The target is a DUF4180 domain-containing protein from Providencia.

Target sequence: MNYQIVTINESPTLIFQNLPTQINDLLNLVMDASLTEGIKTIALPVDELAPAFFTLSSGYAGELLQKLTNYAIHTLIIGDIEHVKKQSKPFNDFVLEANKGHSINFINML

Starting minibinder sequence: MKYTKEEVVERLEELAERLKEYDPDLAENVLLYIGWFKLEDQSEEQAKRVLRYMLNELNDTGDDHPVIEEIKSFVKEVLSE

All structures and effects described here are a model's predictions, plausible but unverified by experiment.

Problem: The starting design is the current lead. In its second helix, Leu32 rests against the target's Thr55 and Pro90, while Tyr33 contacts Pro90 and hydrogen-bonds to Asp93. Does L32N+Y33M cost us anything in binding?

Solution: Yes, much of the predicted binding is lost, and the model cannot place this candidate reliably. Two packing side chains change together, so neither can yet be blamed.

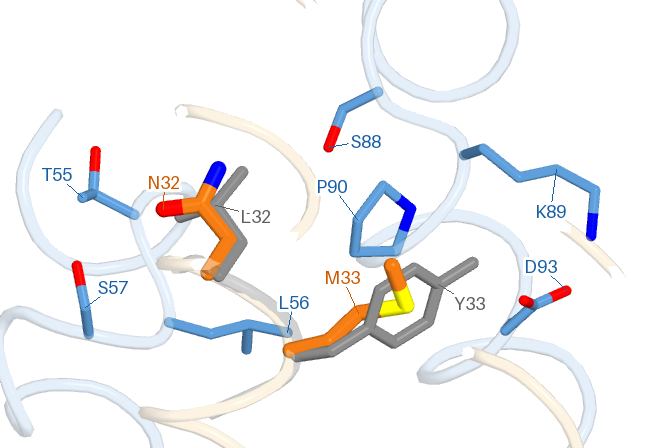
L32N+Y33M overlaid on the lead's pose near target Thr55, Pro90 and Asp93, with old side chains gray, new ones orange and target residues blue. Dashes in these pictures mark polar contacts in a single prediction; the discussion ignores those that don't recur across predictions.

Problem: Comment on whether Y33M alone, replacing the tyrosine that touches target Pro90 and Asp93, favours or disfavours binding.

Solution: It strongly disfavours predicted binding, again leaving no dependable pose. Methionine is hydrophobic, but it offers neither a flat ring for the proline nor a hydroxyl for the aspartate, which probably explains the loss.

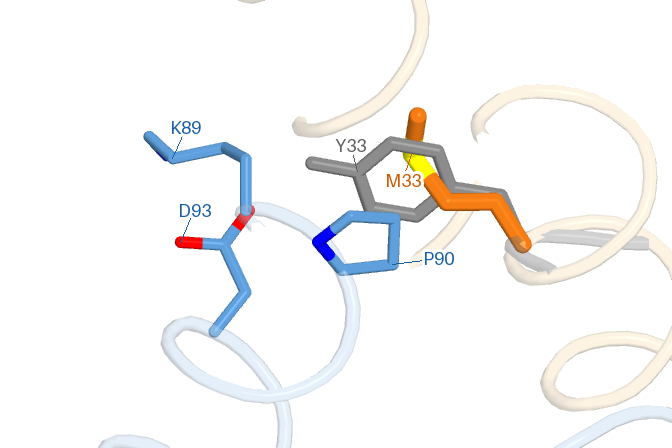
Y33M overlaid on the lead's pose beside target Lys89, Pro90 and Asp93.

Problem: Leu39, at the end of the binder's second helix, lies against target Gly62. How would binding shift if the binder took on L39T?

Solution: It would likely weaken sharply, with no settled arrangement of the complex. Glycine has no side chain and leaves the target's helix exposed, and threonine's polar hydroxyl may be a poor cover for that surface.

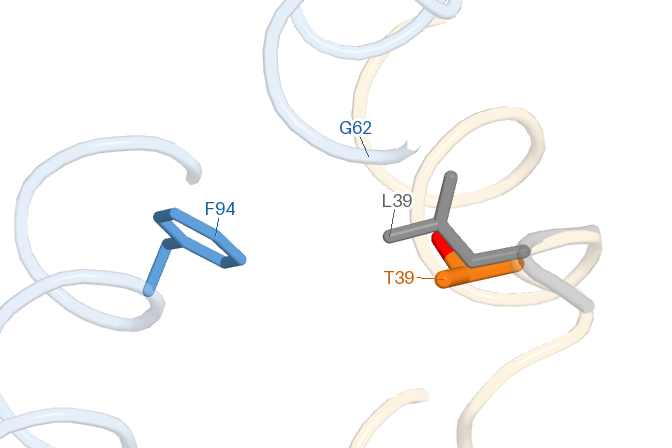
L39T overlaid on the lead's pose near target Gly62 and Phe94.

Problem: Binder Trp36, one helical turn beyond Tyr33, reaches target Leu56, Asp93, Phe94 and Glu97, while Tyr33 holds Pro90 and Asp93. Is the effect of Y33Q+W36N on affinity positive, negative or null?

Solution: Strongly negative in the prediction, and the docking becomes uncertain. Small amides probably cannot cover the surface that two aromatic rings did, though this pair does not reveal the tryptophan's own contribution.

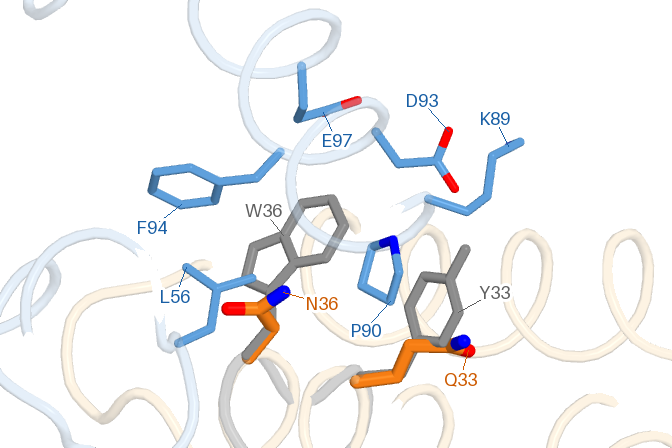
Y33Q+W36N overlaid on the lead's pose near target Leu56, Pro90, Asp93, Phe94 and Glu97.

Problem: Arg49, in the binder's third helix, forms a salt bridge with target Glu97. Would the binder bind better or worse after R49W?

Solution: Far worse, according to the model, which finds no convincing placement. Tryptophan is bulky and uncharged, so the likely cause is that the glutamate loses its positive partner.

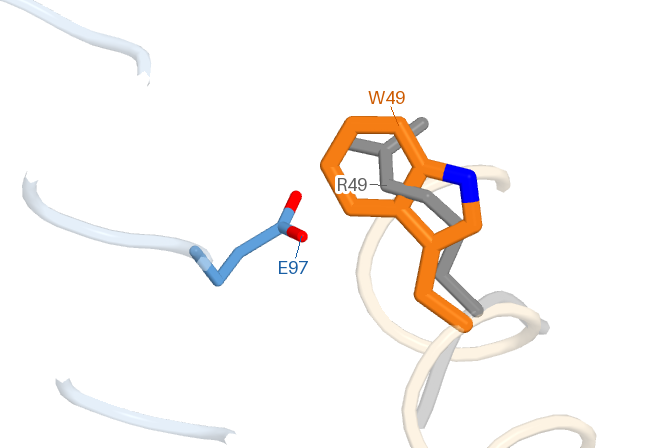
R49W overlaid on the lead's pose beside target Glu97.

Problem: Return to binder Leu39 and its contact with target Gly62. Tell me whether the L39I variant gains or loses affinity.

Solution: Neither; predicted affinity is about unchanged, and the lead stays. Ile39 still covers Gly62, while target Leu56 trades its contact with binder Trp36 for one with Leu32. Isoleucine branches near the backbone just as threonine does, which suggests that threonine's trouble is polarity rather than branching.

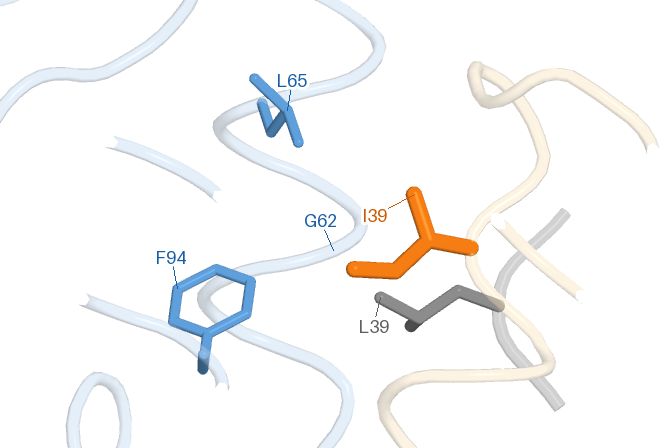
L39I near target Gly62, Leu65 and Phe94.

Problem: Asn29, in the binder's second helix, sits against target Pro90. Does N29D cost us anything in binding?

Solution: No, it gains predicted binding and becomes the current lead. Asp29 keeps the same contact with Pro90, so packing does not explain the gain. Its negative charge may suit the nearby target Lys89, although no salt bridge appears.

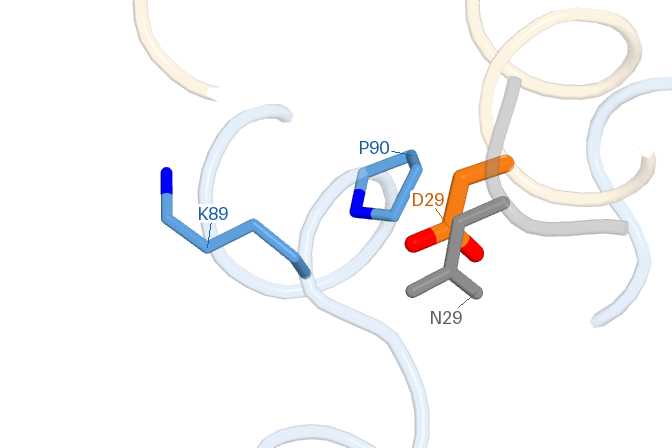
N29D beside target Lys89 and Pro90.

Problem: Binder Asp29 and Tyr33 both touch target Pro90, and the tyrosine also bonds to Asp93. Comment on whether D29N+Y33Q favours or disfavours binding.

Solution: It heavily disfavours binding in the model, and no trustworthy pose emerges. The starting design docks with Asn29, so suspicion falls mainly on losing the tyrosine, although Y33Q is not tested alone.

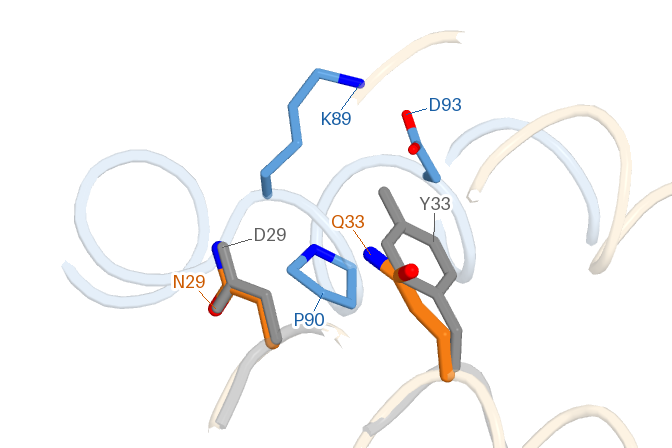
D29N+Y33Q overlaid on the lead's pose near target Lys89, Pro90 and Asp93.

Problem: Glu57, in the binder's third helix, leans on target Lys89. How would binding shift if the binder took on E57H?

Solution: It would probably strengthen, and this candidate becomes the current lead. His57 also lies against Lys89. The glutamate makes no salt bridge in the model despite its opposite charge, and a compact ring may simply fit the lysine's hydrocarbon stem better.

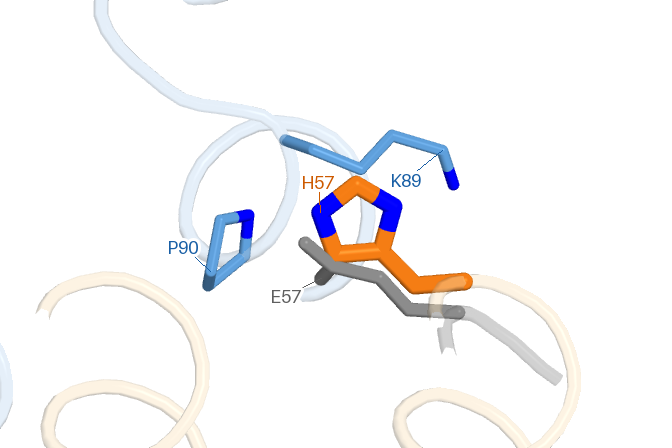
E57H beside target Lys89 and Pro90.

Problem: Binder Asp29 still rests on target Pro90. Is the effect of D29M on affinity positive, negative or null?

Solution: Markedly negative, the model predicts, with the binder's position left in doubt. Asparagine and aspartate both dock here, so the site seems to prefer a short polar side chain over a long hydrophobic one.

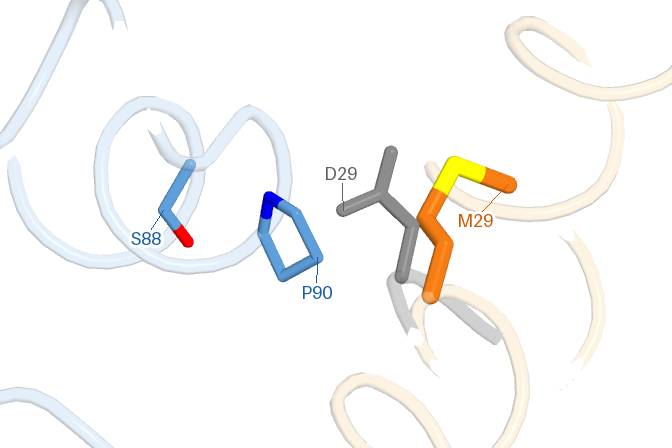
D29M near target Ser88 and Pro90.

Problem: In the current lead, Leu32 contacts target Thr55, Leu56 and Pro90, and Glu40, in the loop after the second helix, only grazes target Gln66. Would the binder bind better or worse after L32Q+E40Y?

Solution: Better, by prediction, and both substitutions enter the current lead. Gln32 keeps the contacts with Thr55 and Pro90 and adds a hydrogen bond to the backbone of Leu56, while Tyr40 makes only slight contact with Gln66. The new bond is a plausible reason, but neither substitution is tested separately.

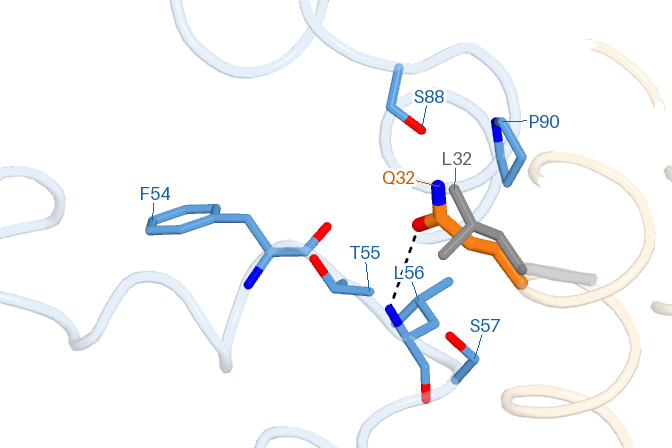
L32Q among target Thr55, Leu56, Ser57 and Pro90.

Problem: Binder Tyr33 touches target Pro90 and bonds to Asp93, and His57 lies along target Lys89. Tell me whether the Y33F+H57F variant gains or loses affinity.

Solution: It loses predicted affinity and is set aside. Phe33 contacts Lys89 and Pro90 but no longer engages Asp93, and Phe57 stays on Lys89. The complex still docks, unlike with methionine at 33, suggesting that the ring holds the pose and the hydroxyl adds to it. H57F may share the blame.

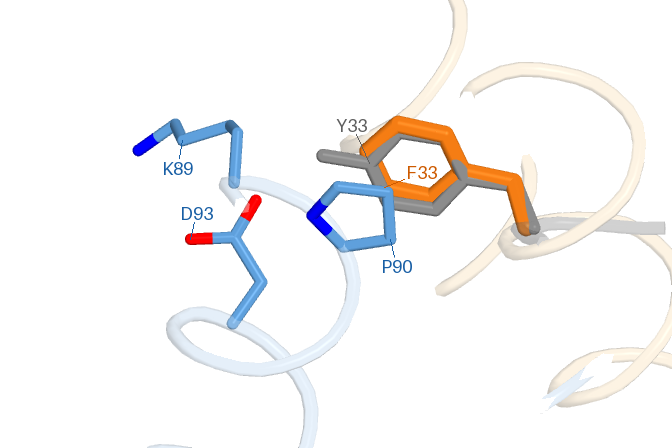
Y33F beside target Lys89, Pro90 and Asp93.

Problem: Glu13, in the binder's first helix, has no lasting contact with the target. Does E13M cost us anything in binding?

Solution: No cost; predicted binding holds, and the lead is unchanged. Met13 also stays clear of the target, which probably explains the result. Binder Gln32 picks up a hydrogen bond to the backbone of target Ser57, without evident benefit.

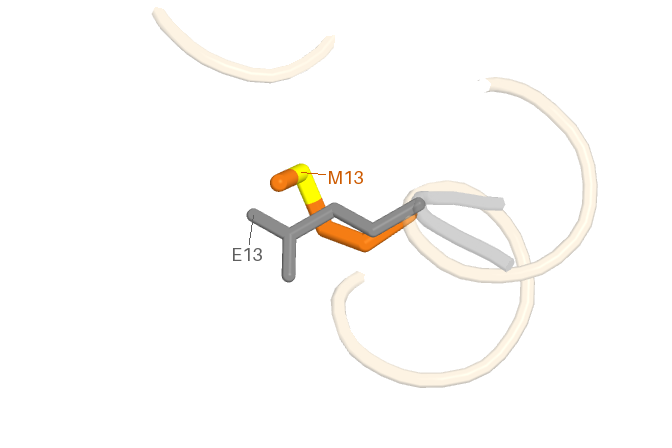
E13M, with no target residue close enough to draw.

Problem: Binder Gln32 touches target Thr55 and Pro90 and bonds to the backbone of Leu56. Comment on whether Q32N favours or disfavours binding.

Solution: It does neither in the model, so glutamine stays. Asn32 gives up Thr55, contacts Leu56 and Pro90, and hydrogen-bonds to the Leu56 backbone and to both the backbone and side chain of Ser57. Either amide seems to suit this target loop and the helix start beside it. That further implicates Y33M in the first candidate's loss.

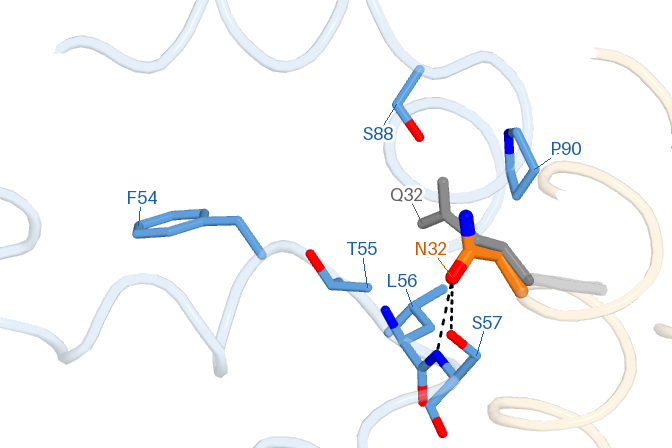
Q32N among target Thr55, Leu56, Ser57 and Pro90.

Problem: Glu21, in the binder's first helix, makes no regular contact with the target. How would binding shift if the binder took on E21K?

Solution: It would probably not shift, and the lead stands. Lys21 is likewise out of contact, so the reversed charge presumably has little to act on. Binder Arg49 packs less closely against target Glu97, with no clear consequence.

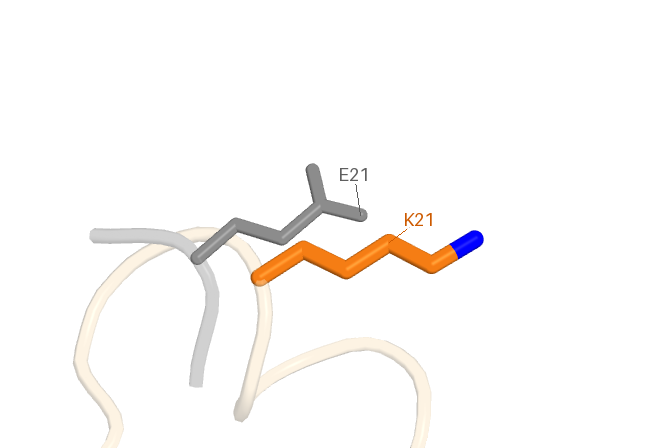
E21K, with no target residue within drawing range.

Problem: Tyr3, in the loop at the binder's N-terminus, has no stable contact with the target. Is the effect of Y3R on affinity positive, negative or null?

Solution: Null, as far as the model can tell, and the substitution is not kept. Arg3 finds no partner on the target either, consistent with a position outside the interface.

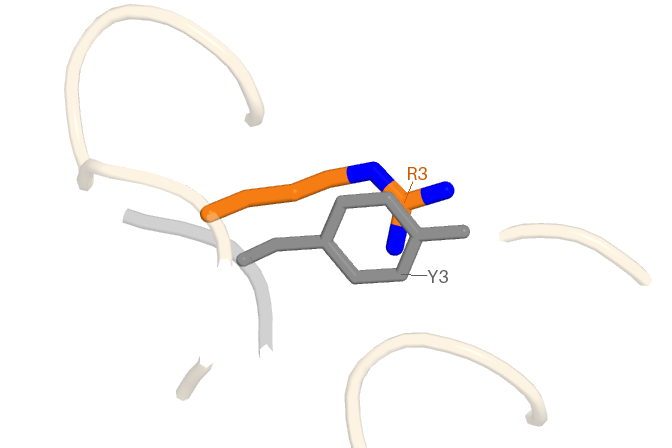
Y3R, with no target residue near enough to show.

Problem: Binder Lys2, Tyr3 and Glu13 lack steady contacts with the target, while Leu39 covers target Gly62. Would the binder bind better or worse after K2R+Y3R+E13M+L39A?

Solution: Better, the model predicts, and all four substitutions pass into the current lead. Arg2, Arg3 and Met13 remain off the interface, and Ala39 only brushes target Gly62 and Gln66. Y3R and E13M are each neutral alone, but the contacts do not show which substitution or combination helps. In this setting, at least, position 39 can be small, and alanine keeps it nonpolar.

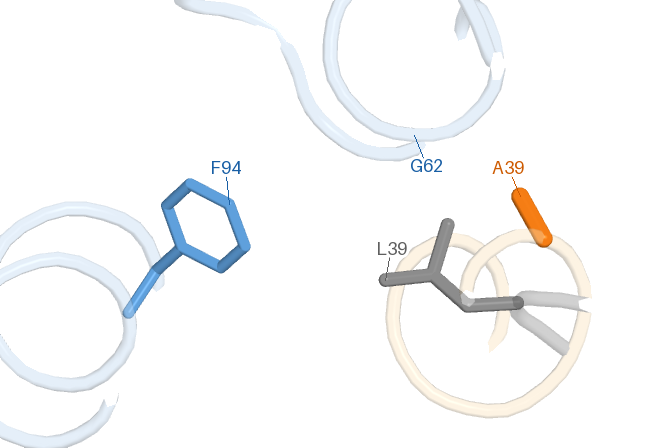
L39A near target Gly62 and Phe94.

Problem: Asp60 and Thr61, in the binder's third helix, form no persistent contacts with the target. Tell me whether the D60E+T61V variant gains or loses affinity.

Solution: Neither; computed affinity is much the same, so the lead remains. The longer Glu60 just reaches target Lys89, Val61 stays out of contact, and binder Tyr40 settles against target Gly62. These additions are probably too peripheral to matter.

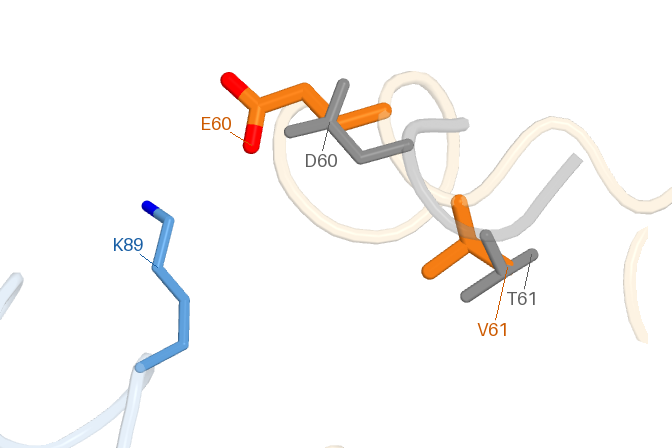
D60E+T61V near target Lys89.

Problem: Asp41, in the loop between the binder's second and third helices, makes a backbone hydrogen bond to target Gln66. Does D41A cost us anything in binding?

Solution: No cost; binding is expected to hold, and the lead keeps its aspartate. Ala41 loses steady contact with the target, but binder Gln42 now meets Gln66 and Tyr40 meets Gly62. The loop appears able to replace one contact with another.

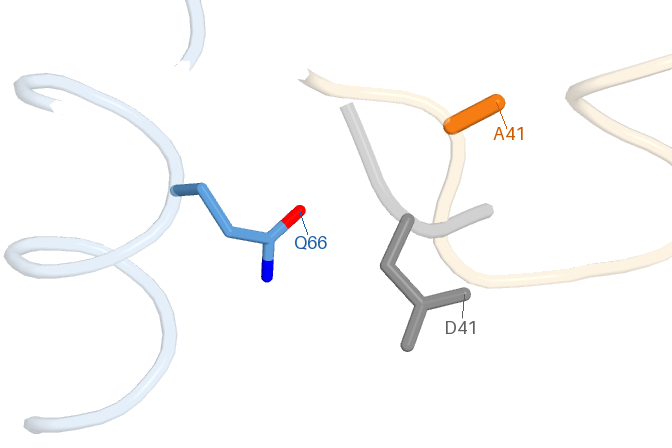
D41A beside target Gln66.

The best design overall carries K2R+Y3R+E13M+N29D+L32Q+L39A+E40Y+E57H. It is predicted to bind far better than the starting design, with a confidently modelled interface.

Final sequence: MRRTKEEVVERLMELAERLKEYDPDLAEDVLQYIGWFKAYDQSEEQAKRVLRYMLNHLNDTGDDHPVIEEIKSFVKEVLSE

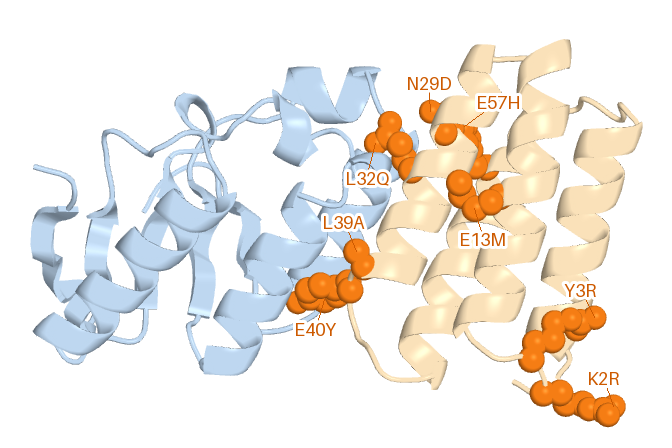
The final complex, with the target pale blue, the binder pale orange and the side chains that differ from the start as orange spheres.

The predictions favour a binder that grips the target helix running from Lys89 to Lys100 with aromatic rings and polar partners. Binder Tyr33 covers target Pro90 and bonds to Asp93, and Arg49 pairs with Glu97. Trp36 spans target Leu56, Asp93, Phe94 and Glu97, and Tyr53 hydrogen-bonds to Glu97 and Lys100. The case for these last two rests mainly on their contacts, since neither is changed alone.

Around that core, the model prefers a short polar residue at binder position 29, with aspartate the best of those tried, and histidine over glutamate at 57, against target Lys89. Position 32 accepts an amide that can bond to the target's Leu56 backbone. Position 39 takes nonpolar side chains of different sizes near target Gly62, and Tyr40 lies against target Leu65 and Gln66 in the final design. Binder positions 3, 13, 21, 41, 60 and 61 appear tolerant of the changes tried.

The predictions argue against removing the tyrosine at 33, trading the charge at 49 for a bulky ring, or placing methionine at 29 or threonine at 39.